# Fitting a minibinder to a Pseudomonas solute-binding protein

A surface that mixes oily side chains, charged groups and exposed backbone poses an awkward chemical problem. A binder has to cover the nonpolar parts while leaving each polar group either a partner or access to water. The site here is such a surface, on a Pseudomonas protein with a solute-binding protein family 3/N-terminal domain. Every structure and every verdict on binding below comes from computation, not measurement.

The target's sequence: MRLALGHLPPVNCDDSKVGARCINNAIIKRLQHFSGINIQTRLVPYARVVRMLKGNQADMALMLKNDAIPNDIIAVAKVFETKFSVYARVDEERLPFSQLKVGLLRGQDSSVSRHLAGARLFDLAEYRQGVKMITLGRLDAILLPDEVVIYLFGQPHFNNILSPRPLLQFNQEVWLYCHRDVCNAQRLKQLQKAISRIQSEIPTIKKVALEAYYN

The starting binder, 70 residues long: MSKEEKKKTKKLIKIYKDGGLEAALKELGLTTKLVALVFLKNLKEYVKENSGDEKVIKEIEEDKEKIKSN

A model of the two together, with the target as the first chain:
Amino acid sequence: MRLALGHLPPVNCDDSKVGARCINNAIIKRLQHFSGINIQTRLVPYARVVRMLKGNQADMALMLKNDAIPNDIIAVAKVFETKFSVYARVDEERLPFSQLKVGLLRGQDSSVSRHLAGARLFDLAEYRQGVKMITLGRLDAILLPDEVVIYLFGQPHFNNILSPRPLLQFNQEVWLYCHRDVCNAQRLKQLQKAISRIQSEIPTIKKVALEAYYN
Amino acid sequence: MSKEEKKKTKKLIKIYKDGGLEAALKELGLTTKLVALVFLKNLKEYVKENSGDEKVIKEIEEDKEKIKSN
């Protein structure tokens, strides 16, 4: 089965290199192992994942919960949760939240953006672009999941003007999705059972992928 | 390092020296231990590269281990 991943290090990334540690790529290997289903991953720009699934260019996707998914796509199971936080530029004269220019990753739906109601929203192709825009004074704040915070802020000699004090936080779910045409009742049961078995491994998978950035 | 980054880092070092881990975490407002570990790592690297204050470096290392063990 073809699974679409949106490029998002350290969560989704190219794991073909020696020592590469990508959270969702590791989860997919465990999913394949426990389900017995052969899974071929395709790394694409993050905003393309939903389009590929809708257009039958992928059979599955592992992504944030999306309330706008068509009826011909099955929400198989929640795999894990992540915490999102808004980090603002270090500034002694901060605007009210409603006046902030807040960057978020393009391709996320209203389940994410509704938490930022009132702010001026800017679509980002990637999180590194958003950090650069903050440095240039073109963006005031950025919405980041904890895994990306650890990755970006844990880079050697990381220099940024983001305040480490978050303005707000919320939890979001990561789900496996499958196209109805390829996920019959038996495959759905196999995938759900495998995801249930993976749950106890997720803390270790995250630790292995992230420890280089916080140790 | 930009002027703003230097001001931020100097403030955090002073808060850490004056009130220890608890004061630094309160100032940072962190909600997860892994994010806290990242900022402590960065603080330690800054101290190493600037003052080289071995007492502060050791305190940061000990505090990181406390967080990891919880």

The binder has three helices. From the second, L34, V35, L37, V38 and F39 lie across a patch that includes the target's V149, I150, F153 and Y214. The first helix and the loop after it meet a target loop along N159 to R165. Each mutant is made from the best design so far, called the parent, and compared with it.

## 1. E5->R/G19->F/K26->Q

If this mutant were built, would it outbind the parent? Probably not; it is predicted to fall short. R5 keeps a hydrogen bond to the backbone of target N160 but loses touch with N159. Q26 preserves the backbone bond to target R165, and F19 finds no steady partner. The binder's T31 also switches from target Q169 to K83, so no single cause stands out.

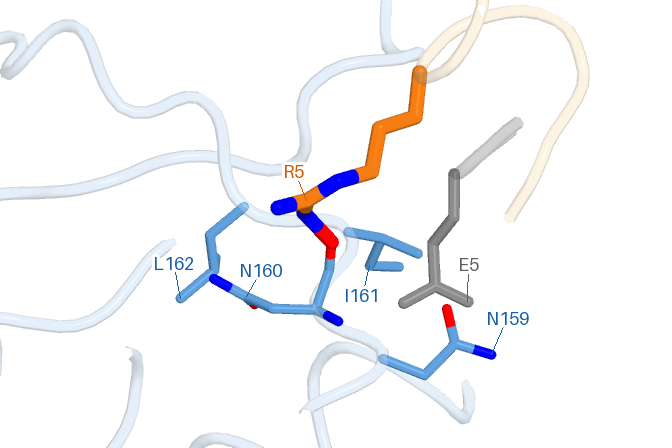
E5->R near target N159, N160, I161 and L162, with the old side chain gray, the new one orange and target residues blue. Only one of the repeated predictions is pictured each time, with dashes for its possible hydrogen bonds; the text follows the consensus of the predictions, so the two can differ.

## 2. G19->F/L25->K

With these replacements, would the binder hold on more firmly? No, its predicted hold is far weaker, and no reliable bound arrangement emerges. Neither position steadily touches the target in the parent, so contacts don't explain this. Replacing leucine with charged lysine may disturb the binder's own fold.

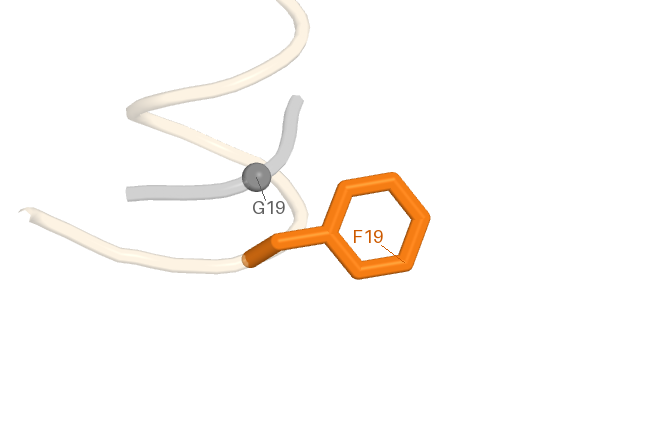
G19->F, with no target residue near enough to draw.

## 3. L28->I/F39->K

How does this mutant compare with the parent? It is predicted to bind far worse and cannot be placed with confidence. In the parent, L28 and F39 both rest against target P164, and F39 also meets F153. Putting a charge on that nonpolar patch is a plausible cost, though isoleucine could also upset position 28's backbone bond to target R165.

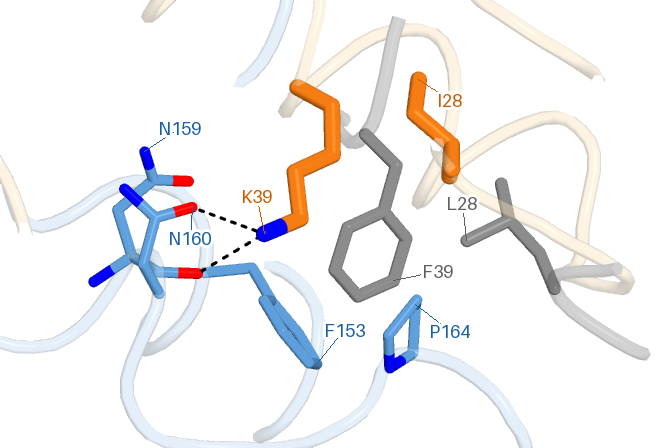
F39->K and L28->I with target F153, N159, N160 and P164.

## 4. K7->E/L25->K/S69->K

Is this trio tolerated without loss of affinity? No, predicted affinity falls sharply, and the binding mode becomes uncertain. None of these positions has a steady target partner in the parent. Both mutants containing L25->K fare very badly, which casts suspicion on that replacement without isolating it.

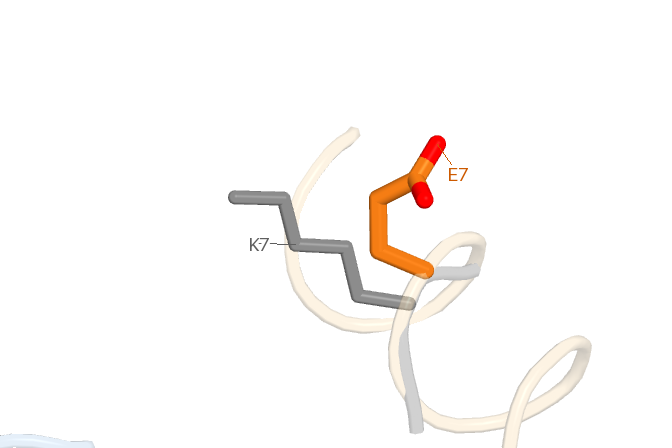
K7->E overlaid on the parent's pose, with no target residue close enough to show.

## 5. K7->E/G29->S

Is binding worse or better with this pair? Better, by prediction, and the mutant becomes the parent. G29 only grazed target R165 and P166, and neither new side chain makes a lasting contact. Instead, the binder shifts: L12 reaches target V90, I15 meets target P164, and E27 forms a salt bridge with target K83, while E5 lets go of the target loop. The benefit appears to be indirect.

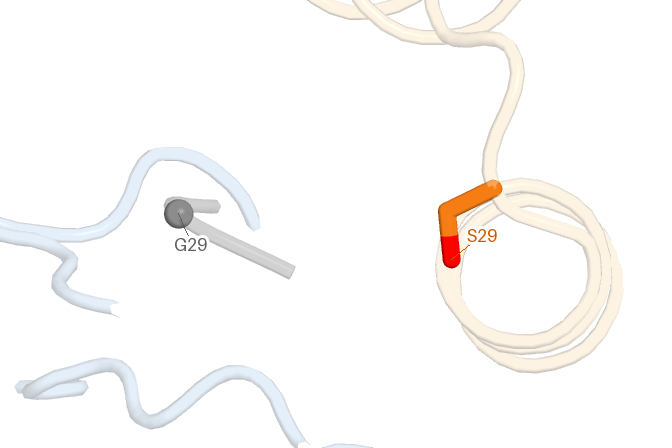
G29->S, with the earlier binder overlaid on the mutant's pose and no target residue in range.

## 6. E5->R/L12->T/G19->F

Assuming this mutant were made, would it beat the parent? Most likely, yes: predicted binding improves, and all three replacements carry forward. F19 lays its ring against target P164, where glycine had no side chain to offer. T12 keeps the contact with target V90, R5 has no steady partner, and the binder's E22 gains a salt bridge to target R165 as E27 loses its own.

E5->R and G19->F also appear in the unsuccessful first mutant. Their value may depend on the shifted pose or on the replacements that accompany them.

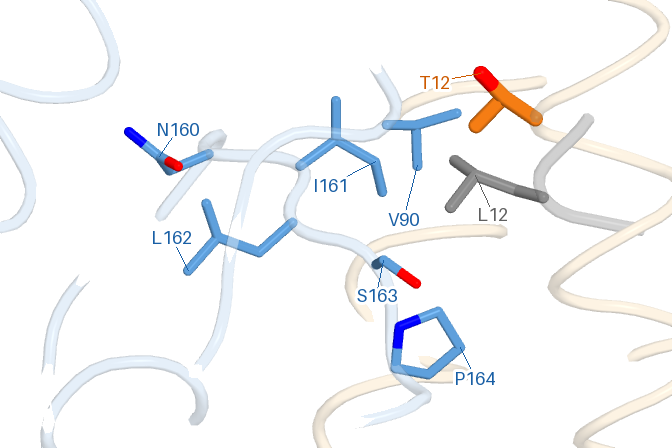
L12->T beside target V90 and the loop from N160 to P164.

## 7. E22->L/L34->M/L37->K/Y46->I

Would these replacements give a firmer grip? No, the modelled grip is much weaker. L22 cannot keep the salt bridge to target R165, and I46 touches target N160 where tyrosine touched I161. M34 and K37 both still reach target Y214, but the binder's F39 loses target F153 and its Y16 loses target L162. Several losses probably add up.

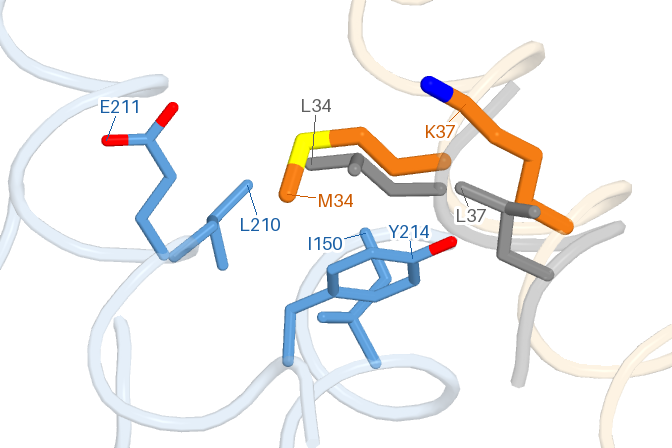
L34->M and L37->K with target I150, L210, E211 and Y214.

## 8. E22->L/L30->A/L37->V/N42->Q

After these replacements, where does the binder stand against the parent? Its computed binding is worse. The salt bridge to target R165 goes again, and the short A30 no longer reaches target K207. V37 stays on target Y214, while Q42 gains a hydrogen bond to the backbone of target N160 and contact with I161. Those gains apparently fail to cover the losses.

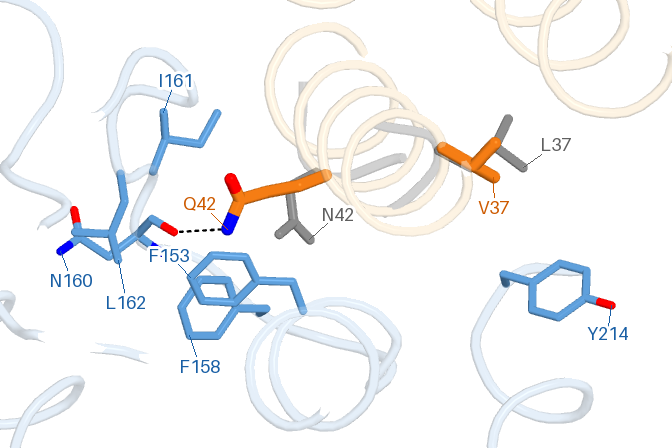
N42->Q and L37->V near target F153, N160, I161 and Y214.

## 9. T12->Y/T31->H/F39->W

Can the binder take three larger side chains without losing affinity? No, the predicted loss is large. Y12 still meets target V90, and H31 only brushes the surface. W39 keeps most of phenylalanine's partners but loses target V149. Nearby, the binder's T32 and L34 lose target K83 and L210 respectively, suggesting that extra bulk spoils the seating of the second helix.

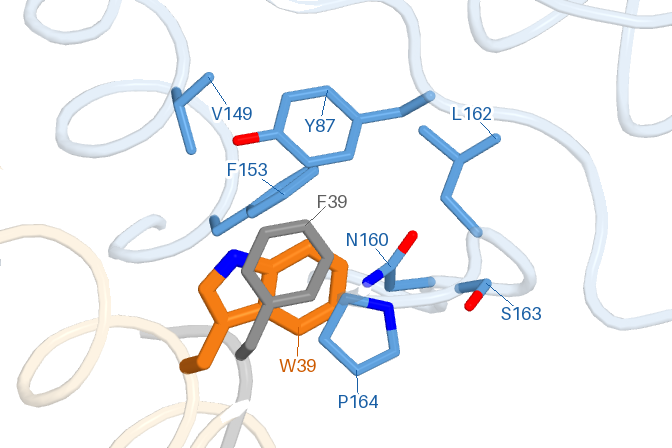
F39->W among target Y87, V149, F153, L162 and P164.

## 10. T9->V/L43->F

Does this pair weaken or strengthen binding? It strengthens predicted binding, giving a new parent. V9 has no steady target contact, and F43 only skims target I161. Elsewhere, the binder's K8 gains a salt bridge to target D91 and its K68 settles against target Y214, though T32 loses a hydrogen bond. The replacements may adjust how the binder's helices sit together.

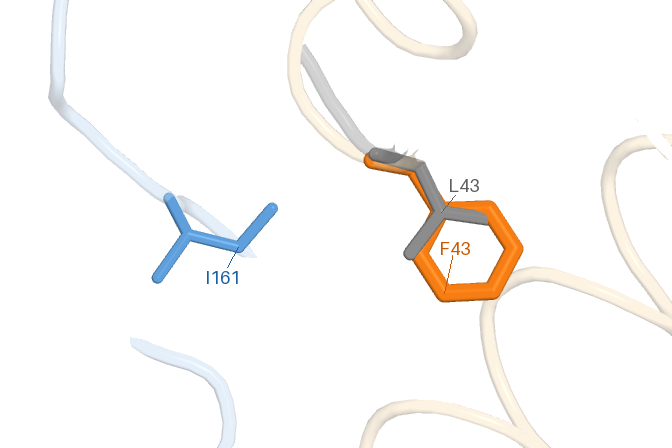
L43->F next to target I161.

## 11. F19->L/T31->F/L34->N

If built, would this mutant outdo the parent? Probably not; it is predicted to fall far short, with no dependable pose. The parent's L34 sits among target I150, L210 and Y214, a greasy setting ill suited to asparagine's amide. The mutant also removes the ring on target P164 and puts a bulky one by target D146, so the blame may be shared.

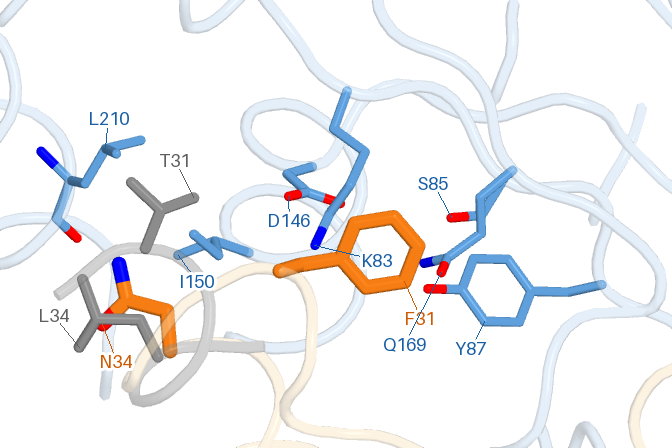
T31->F and L34->N overlaid on the parent's pose, near target K83, D146, I150 and L210.

## 12. A23->S/E65->K

Would the binder cling more tightly with this pair? No, it is expected to hold less tightly. Neither position makes steady contact with the target before or after, so the contacts leave this result unexplained.

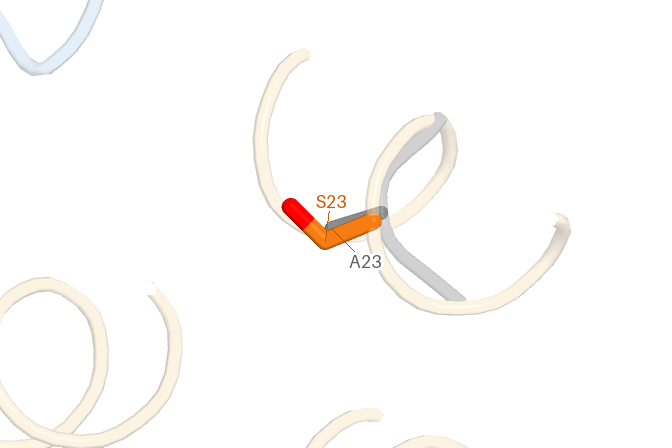
A23->S, with no target residue close enough to appear.

## 13. K8->Q/L37->M/V38->A/K68->L

How does binding compare after these four replacements? It is computed to be far worse, with no convincing placement on the target. The parent's V38 nestles among target V149, I150, F153, G154 and Y214, and alanine would probably leave a hollow there. Q8 also gives up the charge that paired with target D91, and the other two replacements alter neighbours of target Y214.

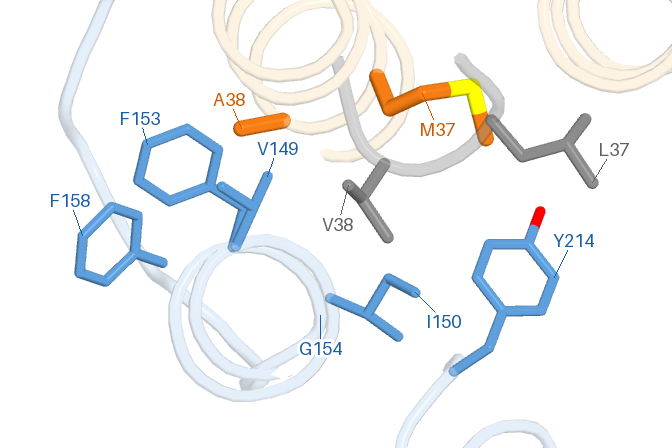
V38->A and L37->M overlaid on the parent's pose, with target V149, I150, F153 and Y214.

## 14. E27->K/T32->S/K64->M/S69->K

Is this set tolerated? Yes, predicted affinity even improves, and the mutant takes over as parent. S32 hydrogen-bonds to target K83, which threonine only grazed. K27 and K69 have no steady partners, and M64 stays at the fringe of target Y214. The binder's N42 gains target F153 and a bond to the N160 backbone, and its F43 settles onto target I161, while F39 and K41 give up some contact. No one replacement can claim the gain.

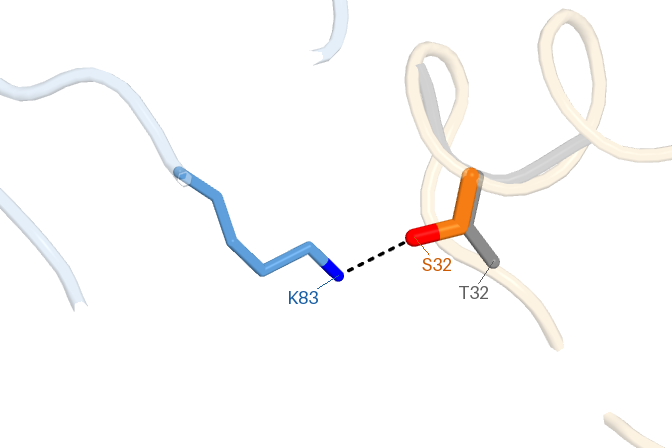
T32->S beside target K83.

## 15. K11->E/F19->Y/F39->N

Is binding better or worse with this trio? Worse, according to the prediction. E11 removes a positive charge near target R94, though it loses touch with V90, and Y19 adds contact with target R165. N39, however, loses target Y87 and V149. A small polar side chain probably covers this patch less well than phenylalanine.

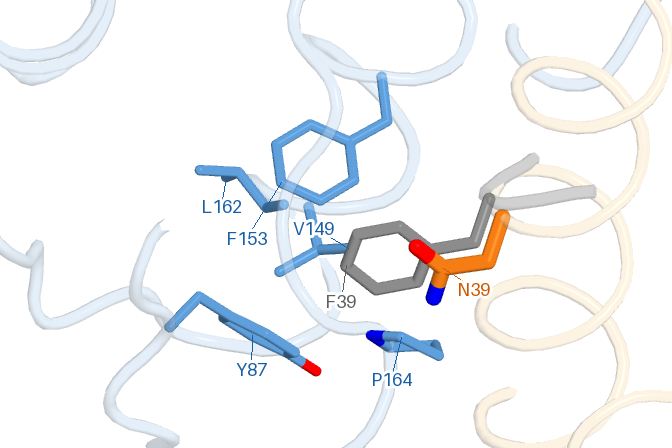
F39->N with target Y87, V149, F153, L162 and P164.

## 16. K11->A/V38->P

Were this mutant made, would it surpass the parent? Probably not; predicted binding is far weaker, and its position on the target is unresolved. Proline lacks the backbone NH that a helix uses for hydrogen bonding, so it may distort the second helix at the centre of the interface. Any relief from removing the binder's K11 near target R94 is evidently not enough.

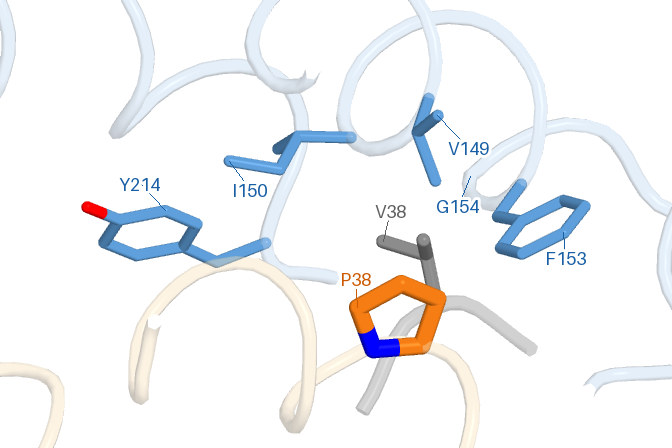
V38->P among target V149, I150, F153, G154 and Y214.

## 17. E7->K/T12->D/F19->W/L30->P

Would this combination hold the target more firmly? No, the predicted hold is looser. W19 spans target P164 and R165, but P30 loses target K207, and D12 puts a charge against nonpolar target V90. The binder's I15, V38 and N42 each lose contact too, suggesting a poorer fit along both helices.

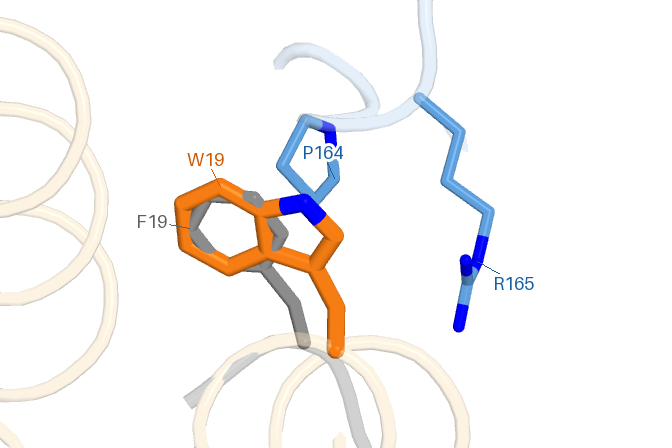
F19->W beside target P164 and R165.

## 18. Y16->F/L30->E/L37->M/K68->L

Does affinity survive these replacements? Yes, it is predicted to be about unchanged, and the parent stays. F16 keeps target I161 and P164 but lacks the hydroxyl that bonded to the L162 backbone. M37 still covers target Y214, while L68 loses lysine's hydrogen bond to it. A new salt bridge from E30 to target K207 may offset the losses.

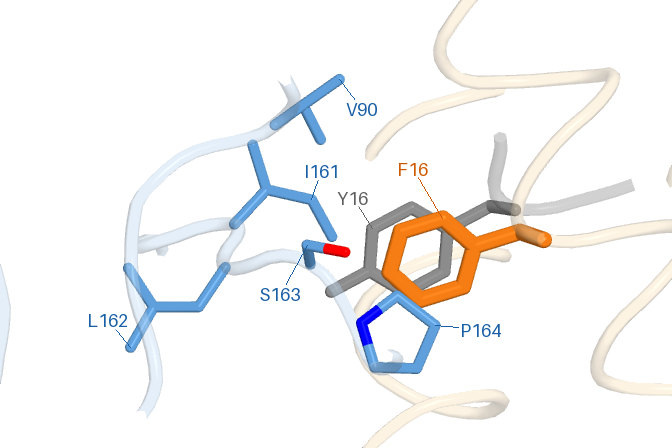
Y16->F near target V90 and the loop from I161 to P164.

## What this target wants

The best design is mutant 14, which is predicted to bind far better than the start and has a confidently modelled interface. It accumulates E5->R/K7->E/T9->V/L12->T/G19->F/E27->K/G29->S/T32->S/L43->F/K64->M/S69->K.

Its sequence: MSKERKEKVKKTIKIYKDFGLEAALKKLSLTSKLVALVFLKNFKEYVKENSGDEKVIKEIEEDMEKIKKN

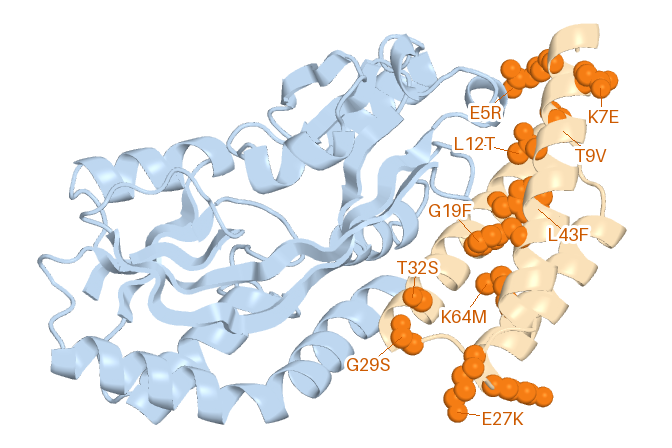
The final complex, with the target pale blue, the binder pale orange and side chains that differ from the start as orange spheres.

Every mutant combines replacements, so lessons about single positions are inferences. The predictions favor a nonpolar face on the binder's second helix, with L34, V35, V38 and F39 covering the target's V149, I150, F153 and Y214. Fit seems to matter as much as greasiness: every mutant that alters leucine 34, valine 38 or phenylalanine 39 does worse. Position 37 appears to accept either leucine or methionine.

Along the target's loop, the predictions favor nonpolar and aromatic cover, with the binder's I15, Y16 and F19 on target P164 and its F43 and Y46 on target I161. Around the rim they favor polar partners: an acid at 22 for target R165, a small hydroxyl at 32 for target K83, and an amide at 42 for the backbone of target N160. Position 30 does best when it reaches target K207, as leucine or glutamate.

The predictions argue against polar side chains at 34 or 39, extra bulk at 31 or 39, a smaller residue at 38, and proline in the second helix. They also disfavor lysine at 25, a reminder that a residue may matter without touching the target.